# An antibody Fv against a Bacteroidota Aha1 family protein

The target was an Activator of Hsp90 ATPase 1 (Aha1) family protein from Bacteroidota.

Target sequence: MVFSVINCNLSIRGNYMKLVEISAKINAPIEKVWKFWNDTEHVKKWNKASPNWHTPHAENDLRENGGFNIIMEAKDKSFSFDFSGRYTKVICQKEIAFTLGDQRKVDIIFNDKGDHIEIIETFEAEQENPIEMQQKGWQSILNNFKKYVESH

Starting Fv: VH: QVQLVQSGAEVKKPGSSVKVSCKASGGTVSYSQDSWVRQAPGQGLEYLGYIDFKHGYTRYNQKFKGRVTITADKSTSTAYMELSSLRSEDTAVYYCARSRILSFFFPGFPYWGQGTMVTVSS VL: DVVMTQSPLSLPVTLGQPASISCRSSQSLLEGGFFDYLYWFQQRPGQSPRRLIYKAPYRDSGVPDRFSGSGSGTDFTLKISRVEAEDVGVYYCMQGLTSPFTFGQGTKLEIK

The two are predicted to dock like this:
């Protein structure tokens, strides 16, 4: 029913694609921020919300219509998540957009302010978790990226 | 919405095996994880393990490692739990539970099957 | 294994009165300082378990707002502000942080 043609809605769109925004101020040059965001060896180290998680696998074809595949899992392997998608926009050092496997859209803006980089990430919410919990979780990963970039 | 339908009740002799099925209807298995939990008569809930449909990754409660095998058929949205070398203390209702994995947030068990009574008696 | 301890194990309640169930874990469920991996389930007589609460305070869709979860770290509480007849059953807490996932013993709620 929810995948019927009457509204062109997906079964995961209970609130019709609510958008959630997170951001971070990164005290590093844009070249470093861009490299650490996209380089799979760096991604495997920062892409976690907390110490109980790790990312054993990352592949990233950073181009329009390129795909990425990131496996995130609890360290005791009690739970794993396949974070994968396909890029819809890649503007070097400025913007990345992609769709996830469930068609949720994500857009990431890298604003160079001269003395720091402002990252603004906007994502479409899923229906399995409360909006505030999703925001908190995505923000935690972004905060871990900030910590990682600024300490290496 | 996801509905989980399990196979019917089983009566088994000690030393044999049982295989319980769990079929999803009304949804996809993409980003799905099938877990198994049992409940002995008059007792609490006990976790057995899980399978991930996308990659076939499994992990079992070590208490049951070697006797529990969980498998999946992606084309039919069906998971199977097999328990071997049955004993009388394995008499329980066996539940499947499914989670849609859309993030690193373990959702717990939002969807449950109706349960399958397995009775082990001589 | 993480031990989950519920109190009380039997909870007779007068209709319309509040009920409170305690759950204590043998180790902290607060992961990364942000999320408690604590879940509450209701099992009505003859039925499968039903998730009520996830990640400590978050109420599942379709669960009445008279149910609330609270607590963090090792100590958690499920409250029912006004018990109704359909609330009869057994309530379980579960930790979902480390394998194997483990449940409390259950609290049987009855109308007296």
């Amino acid at each position: 029913m929810v995948f019927s043609v009457i509204n062109c809605n997906l079964s995961i769109r209970g609130n019709y694609m609510k958008l959630v925004e997170i951001s971070a101020k990164i005290n590093a040059p844009i070249e470093k921020v861009w490299k650490f965001w996209n380089d799979t060896e760096h991604v495997k180290k920062w892409n976690k919300a907390s110490p109980n998680w790790h990312t054993p696998h990352a592949e990233n074809d950073l181009r329009e219509n390129g795909g990425f595949n990131i496996i995130m899992e609890a360290k005791d392997k009690s739970f794993s998540f396949d974070f994968s998608g396909r890029y819809t926009k890649v503007i070097c050092q400025k913007e990345i957009a992609f769709t996830l496997g469930d068609q949720r859209k994500v857009d990431i803006i890298f604003n160079d302010k001269g003395d720091h980089i402002e990252i603004i990430e906007t994502f479409e919410a899923e229906q399995e978790n409360p909006i505030e919990m999703q925001q908190k979780g995505w923000q935690s990963i972004l905060n871990n990226f900030k910590k990682y970039v600024e300490s290496h | 919405q996801v509905q989980l339908v399990q196979s019917g009740a089983e009566v088994k002799k000690p030393g044999s095996s049982v295989k319980v099925s769990c079929k999803a209807s009304g949804g996809t298995v993409s980003y799905s994880q099938d877990s198994w939990v049992r409940q002995a008569p008059g007792q609490g809930l006990e976790y057995l393990g899980y399978i991930d449909f996308k990659h076939g990754y499994t992990r079992y409660n070590q208490k049951f490692k070697g006797r529990v095998t969980i498998t999946a058929d992606k084309s039919t949205s069906t998971a199977y739990m097999e328990l071997s070398s049955l004993r009388s203390e394995d008499t329980a209702v066996y539940y499947c539970a499914r989670s849609r994995i859309l993030s690193f947030f373990f959702p717990g068990f939002p969807y449950w099957g109706q349960g399958t009574m397995v009775t082990v008696s001589s | 294994d993480v031990v989950m301890t519920q109190s009380p194990l039997s909870l007779p309640v007068t209709l319309g009165q509040p009920a409170s169930i305690s759950c204590r874990s043998s180790q902290s469920l607060l992961e990364g300082g942000f999320f408690d991996y604590l879940y509450w389930f209701q099992q009505r007589p003859g039925q499968s378990p039903r998730r009520l609460i996830y990640k400590a305070p978050y109420r599942d869709s379709g669960v009445p707002d008279r149910f609330s979860g609270s607590g963090s770290g090792t100590d958690f509480t499920l409250k029912i502000s006004r018990v109704e007849a359909e609330d009869v059953g057994v309530y379980y807490c579960m930790q979902g942080l480390t394998s194997p996932f483990t449940f409390g013993q259950g609290t049987k709620l009855e109308i007296k």

The site on the target centred on a hydrophobic patch formed by Trp53 in a loop, Met72, Phe79 and Phe81 on strands, and Met133, Gly137 and Ile141 along a helix. Around it lay more polar residues, including Asp82 on a strand and Asn52, Ser78, Asp102 and Glu128 in loops.

Numbering runs sequentially along each chain and follows no antibody convention. Every structure and binding outcome here was predicted, and none was measured. Each mutant was built on the best design so far, called the reference, and compared with it.

## CDR-H3 and CDR-L3

The first mutant combined heavy-chain R100Y in CDR-H3 with light-chain T98S in CDR-L3, and it scored above the starting design. Heavy-chain Arg100 had formed a salt bridge with target Glu128; the tyrosine lay against the same glutamate without the charge pairing. Light-chain residue 98 only grazed target Asp76, as either threonine or serine. Elsewhere, heavy-chain His55 gained a hydrogen bond to target Asp82, while heavy-chain Pro107 came away from target Phe79. The salt bridge was evidently dispensable, but neither swap could be credited alone. Both were carried forward.

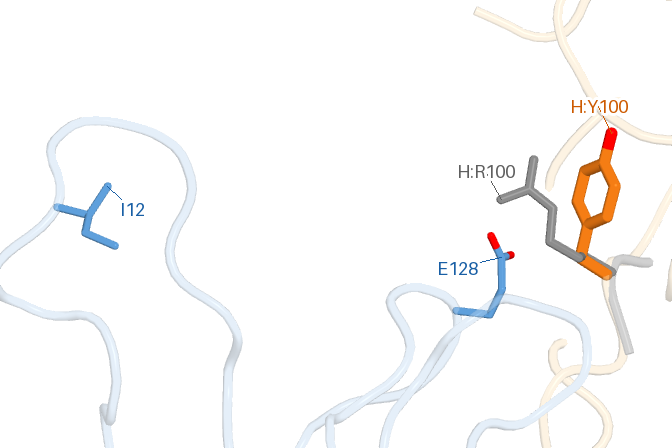
Heavy-chain R100Y, with the old side chain in gray, the new one in orange, and target Ile12 and Glu128 in blue. These views use one predicted model apiece and draw its polar contacts as dashes; the text follows the consensus of the predictions, so the two can differ.

Heavy-chain P107S together with light-chain S99L was expected to reduce affinity. The proline had brushed target Glu128 and Asn129, and its replacement brushed only Asn129. Light-chain Leu99 kept the serine's backbone hydrogen bond to target Asp76 and its packing against Ser78. The cost may have arisen elsewhere, since heavy-chain Ser103 lost hydrogen bonds to target Glu126 and Asn129, and heavy-chain His55 lost its bond to target Asp82. Neither swap was kept.

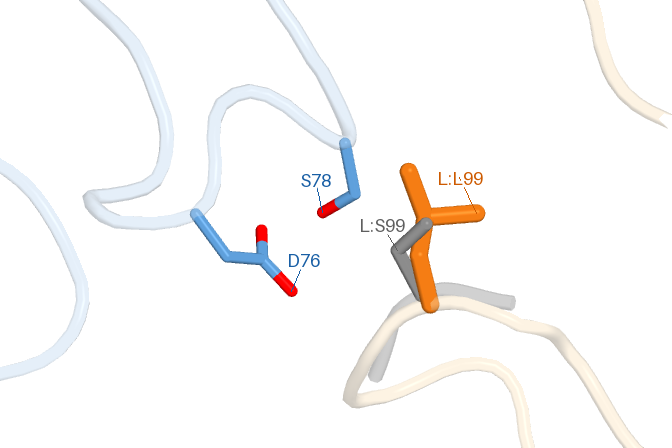
Light-chain S99L beside target Asp76 and Ser78.

Heavy-chain F106R, in CDR-H3, was expected to enhance affinity. The phenylalanine had rested against target Phe79, and arginine preserved that contact while adding a hydrogen bond to target Ser78. Its aliphatic stem and polar tip probably suited this boundary between an aromatic ring and a polar loop. Heavy-chain Tyr50 let go of target Lys77 and Ser78, while heavy-chain Arg59 picked up the Lys77 backbone. This mutant became the reference.

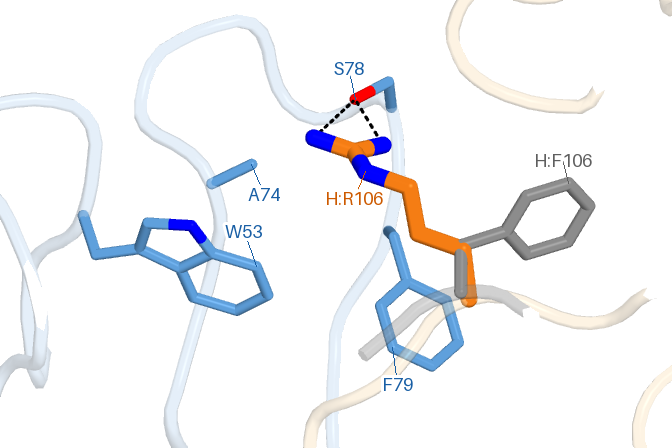
Heavy-chain F106R with target Trp53, Ala74, Ser78 and Phe79.

Next door, heavy-chain F105L scored above the reference and was retained. Leucine kept the phenylalanine's contacts with target Asn129, Met133 and Gln134 but no longer reached Gly137. Heavy-chain Phe104 now met target Trp53, although heavy-chain Ser103 lost a hydrogen bond to target Glu126. A smaller side chain against the helix may have let the neighbouring ring settle more fully into the hydrophobic patch.

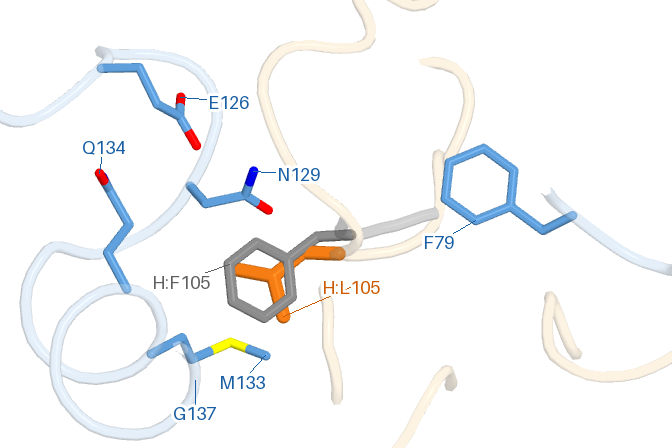
Heavy-chain F105L with target Asn129, Met133, Gln134 and Gly137.

Heavy-chain R106A scored far below the reference. Alanine still touched target Phe79 but could not hydrogen-bond to Ser78, and light-chain Glu31 lost its bonds to target Asn52 and Trp53. Heavy-chain Tyr50 returned to target Lys77 and Ser78 without making up the difference. The arginine's reach and polar end therefore seemed to matter, and it stayed.

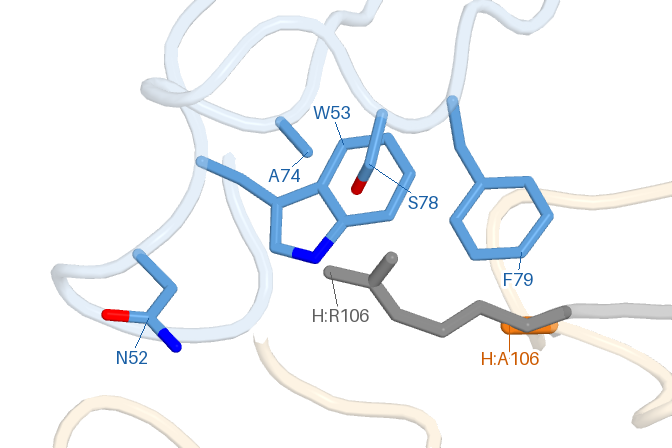
Heavy-chain R106A with target Asn52, Trp53, Ser78 and Phe79.

## CDR-H2 and the strand carrying target Asp82

Heavy-chain K54R was expected to leave affinity about the same. Both lysine and arginine lay against target Asp82 and formed a salt bridge with it, and arginine also bonded to its backbone. The shared positive charge apparently supplied what was useful here, so the extra hydrogen bond brought no clear benefit. The reference kept its lysine.

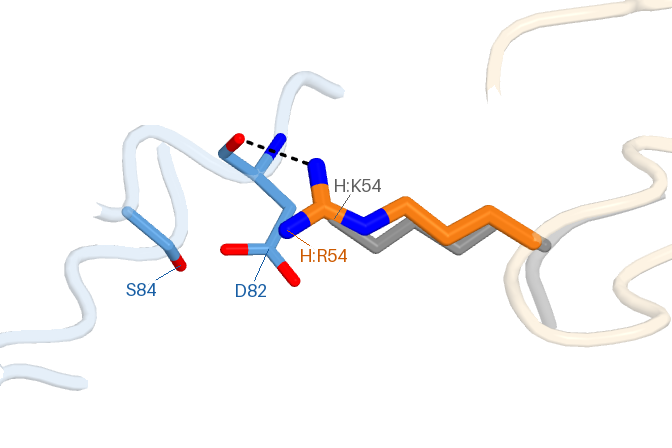
Heavy-chain K54R beside target Asp82 and Ser84.

Pairing heavy-chain H55R in CDR-H2 with heavy-chain P107V in CDR-H3 was expected to hurt badly. The histidine had hydrogen-bonded to target Asp82, whereas arginine lay against target Ile71 and bonded to Ser80. A nearby acid thus did not guarantee a salt bridge. The proline, by now back against target Phe79, gave way to a valine that only skimmed target Asn129, and heavy-chain Phe104 lost target Trp53. Removing proline may have loosened CDR-H3, but the effects of the swaps could not be separated. Both were dropped.

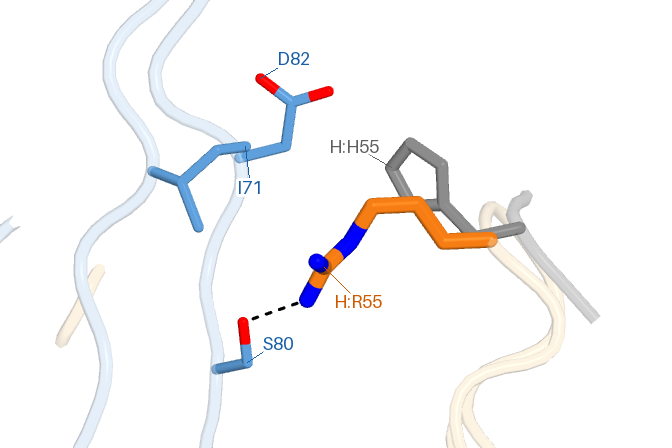
Heavy-chain H55R with target Ile71, Ser80 and Asp82.

## CDR-L1 and CDR-H1 against the target loops

With light-chain E31F, in CDR-L1, affinity was expected to fall sharply. Glutamate had hydrogen-bonded to target Asn52 and Trp53, and phenylalanine exchanged those bonds for packing against target Ala49, Ser50 and Trp53. Light-chain Tyr58 also lost its hydrogen bond to target Glu132. This loop seemed to prefer a hydrogen-bond acceptor to added hydrophobic surface, and the glutamate remained.

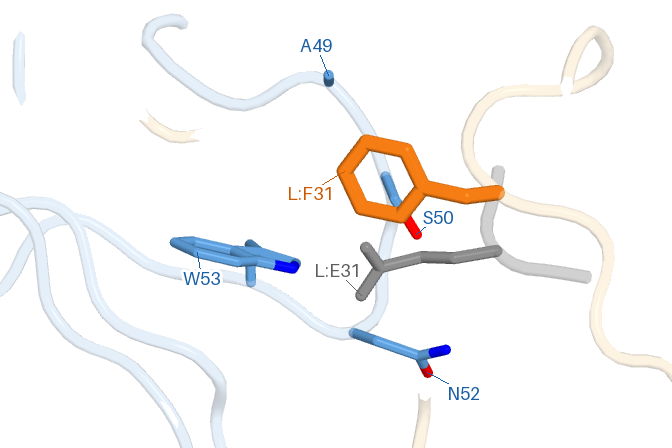
Light-chain E31F with target Ala49, Ser50, Asn52 and Trp53.

In CDR-H1, heavy-chain Y31Q scored about level with the reference and was not adopted. Tyrosine had lain across target Gly101 and Asp102 and hydrogen-bonded to their backbone, while glutamine merely touched Asp102. The contacts did not explain why that loss cost so little.

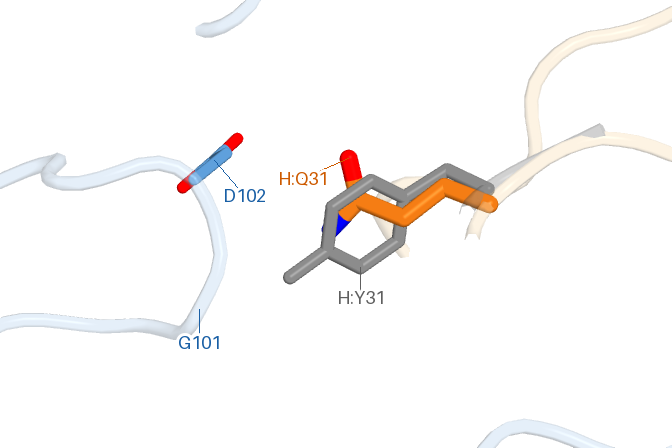
Heavy-chain Y31Q beside target Gly101 and Asp102.

## CDR-H3, the hydrophobic patch and its acidic edge

Heavy-chain F104V was expected to reduce affinity greatly. The phenylalanine had spanned target Ala49, Trp53, Met72, Phe81, Gly137 and Ile141, touching loop, strands and helix at once. Valine reached only Trp53 and Met72. Hydrophobic character alone appeared insufficient, since a short, branched side chain could not fill the space the ring had occupied. The swap was discarded.

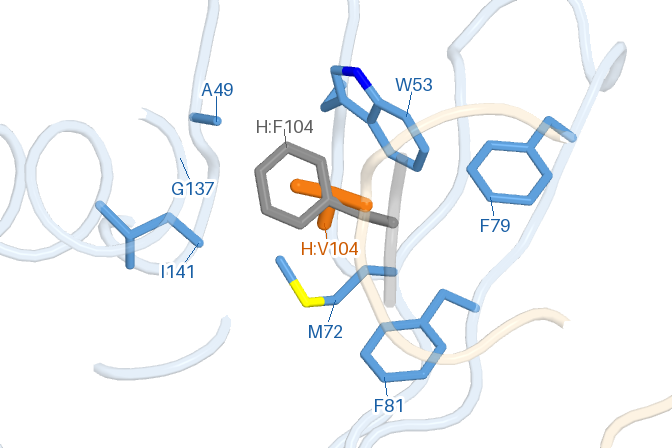
Heavy-chain F104V among target Ala49, Trp53, Met72, Phe81, Gly137 and Ile141.

Heavy-chain Y100L was expected neither to help nor to hurt appreciably. Leucine leaned on target Glu128 just as tyrosine had, suggesting that this contact required neither a ring nor a hydroxyl. Tyrosine stayed in the reference.

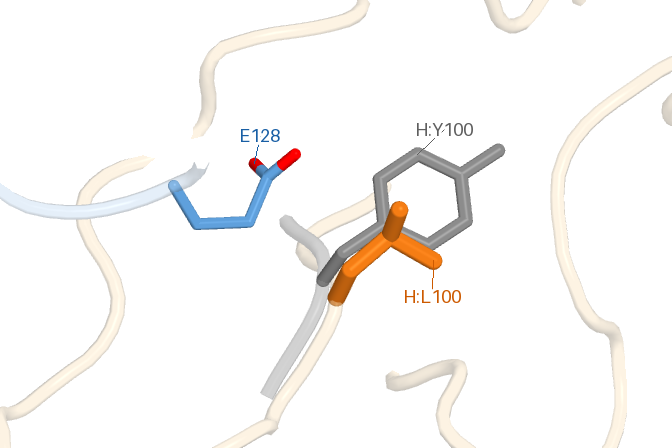
Heavy-chain Y100L beside target Glu128.

The heavy-chain S103Y mutant scored far below the reference. Serine had sat lightly among target Phe79, Phe81, Glu126 and Asn129. Tyrosine reached target Met72, Phe83, Trp138 and Ile141 and hydrogen-bonded to Asn47. However, the adjacent heavy-chain Leu102 lost its backbone hydrogen bond to target Arg104 and its packing against target Asp102 and Glu128. Accommodating the ring probably displaced the loop at a cost its new contacts could not repay, and serine was kept.

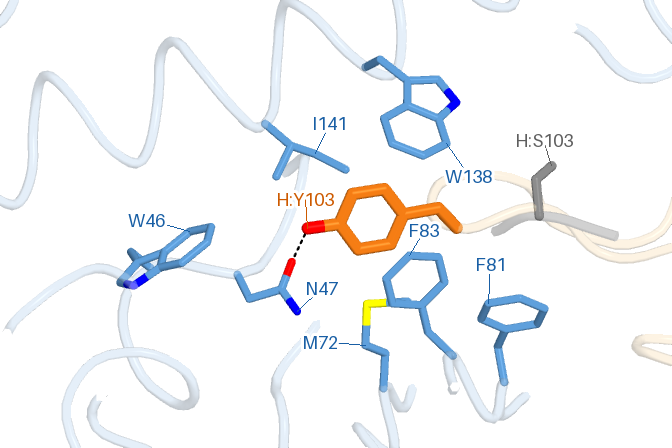
Heavy-chain S103Y with target Asn47, Met72, Phe83, Trp138 and Ile141.

Heavy-chain R106W was expected to hurt substantially and was rejected. Tryptophan maintained the contact with target Phe79 but made no hydrogen bond to Ser78. Around it, heavy-chain Leu105 lost target Asn129, heavy-chain Pro107 lost target Phe79, and light-chain Glu31 lost its bond to target Trp53. Phenylalanine, alanine and tryptophan had now all touched Phe79 yet scored below arginine, which pointed to its flexible reach and charged, hydrogen-bonding tip as the likely advantage.

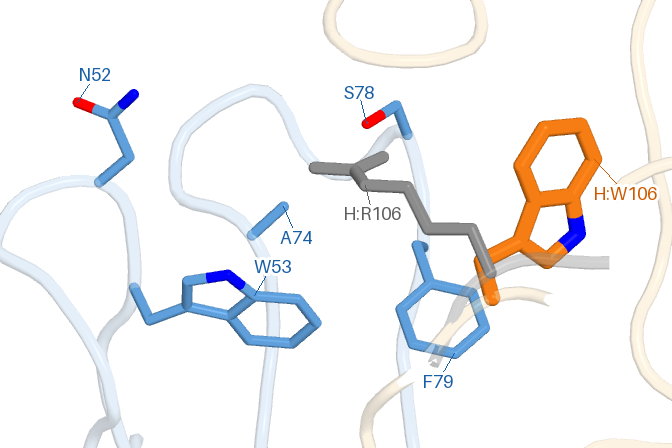
Heavy-chain R106W with target Asn52, Trp53, Ser78 and Phe79.

Heavy-chain L102G scored below the reference. Glycine preserved the backbone hydrogen bond to target Arg104 but gave up the leucine's packing against target Asp102, Glu126 and Glu128. New contacts between heavy-chain Tyr100 and target Asp102 did not compensate. Even acidic residues offer carbon surface to pack against, and losing that contact, perhaps along with added loop flexibility, was the likely cost. Leucine was retained.

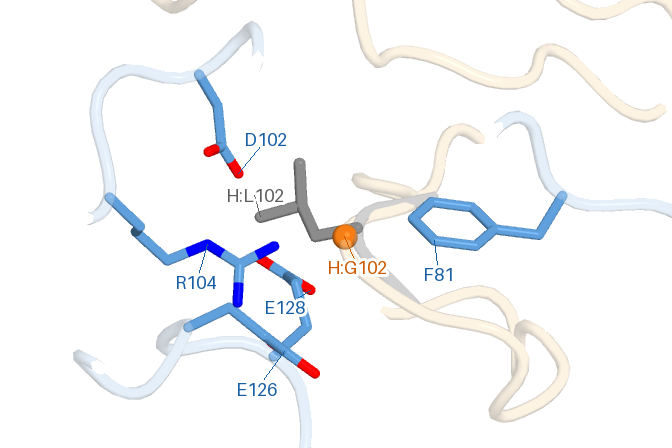
Heavy-chain L102G with target Asp102, Arg104, Glu126 and Glu128.

## The whole interface

The best design overall was the reference established by heavy-chain F105L, which also carried heavy-chain R100Y and F106R and light-chain T98S. It scored far above the starting Fv, and its interface was predicted with confidence.

Final Fv: VH: QVQLVQSGAEVKKPGSSVKVSCKASGGTVSYSQDSWVRQAPGQGLEYLGYIDFKHGYTRYNQKFKGRVTITADKSTSTAYMELSSLRSEDTAVYYCARSYILSFLRPGFPYWGQGTMVTVSS VL: DVVMTQSPLSLPVTLGQPASISCRSSQSLLEGGFFDYLYWFQQRPGQSPRRLIYKAPYRDSGVPDRFSGSGSGTDFTLKISRVEAEDVGVYYCMQGLSSPFTFGQGTKLEIK

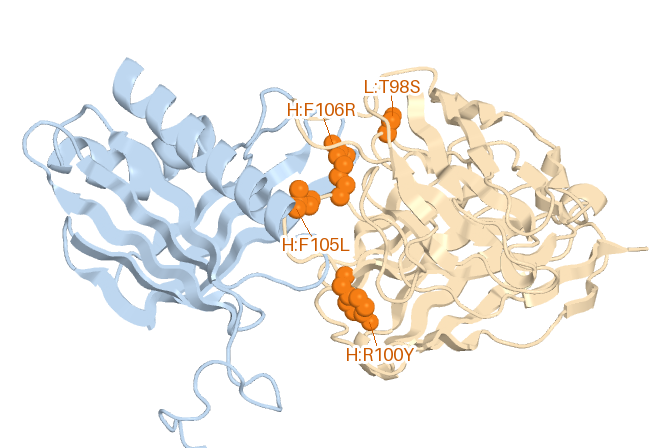
The final complex, with the target in pale blue, the Fv in pale orange, and side chains that differ from the start as orange spheres.

The predictions favored a binder whose CDR-H3 fitted closely into the hydrophobic patch. On the heavy chain, that meant a large aromatic at 104, a small residue at 103, leucine over phenylalanine at 105 against the helix, and arginine at 106 to span target Phe79 and Ser78. Heavy-chain Leu102 supplied packing along the acidic edge and a backbone bond to target Arg104. Heavy-chain Ile101 and light-chain Phe35 and Tyr58 also lined the interface, but were never varied.

Around the patch, the predictions favored a hydrogen-bond acceptor at light-chain 31, facing target Asn52 and Trp53. Heavy-chain positions 54, 100 and 31 were more tolerant, accepting lysine or arginine, tyrosine or leucine, and tyrosine or glutamine, respectively. Heavy-chain His55 and Pro107 looked worth keeping, although they were changed only in paired swaps. The changes to avoid were shrinking heavy-chain Phe104 or Leu102, putting a bulky ring at heavy-chain 103, and trading the polar contacts of heavy-chain Arg106 or light-chain Glu31 for hydrophobic packing alone.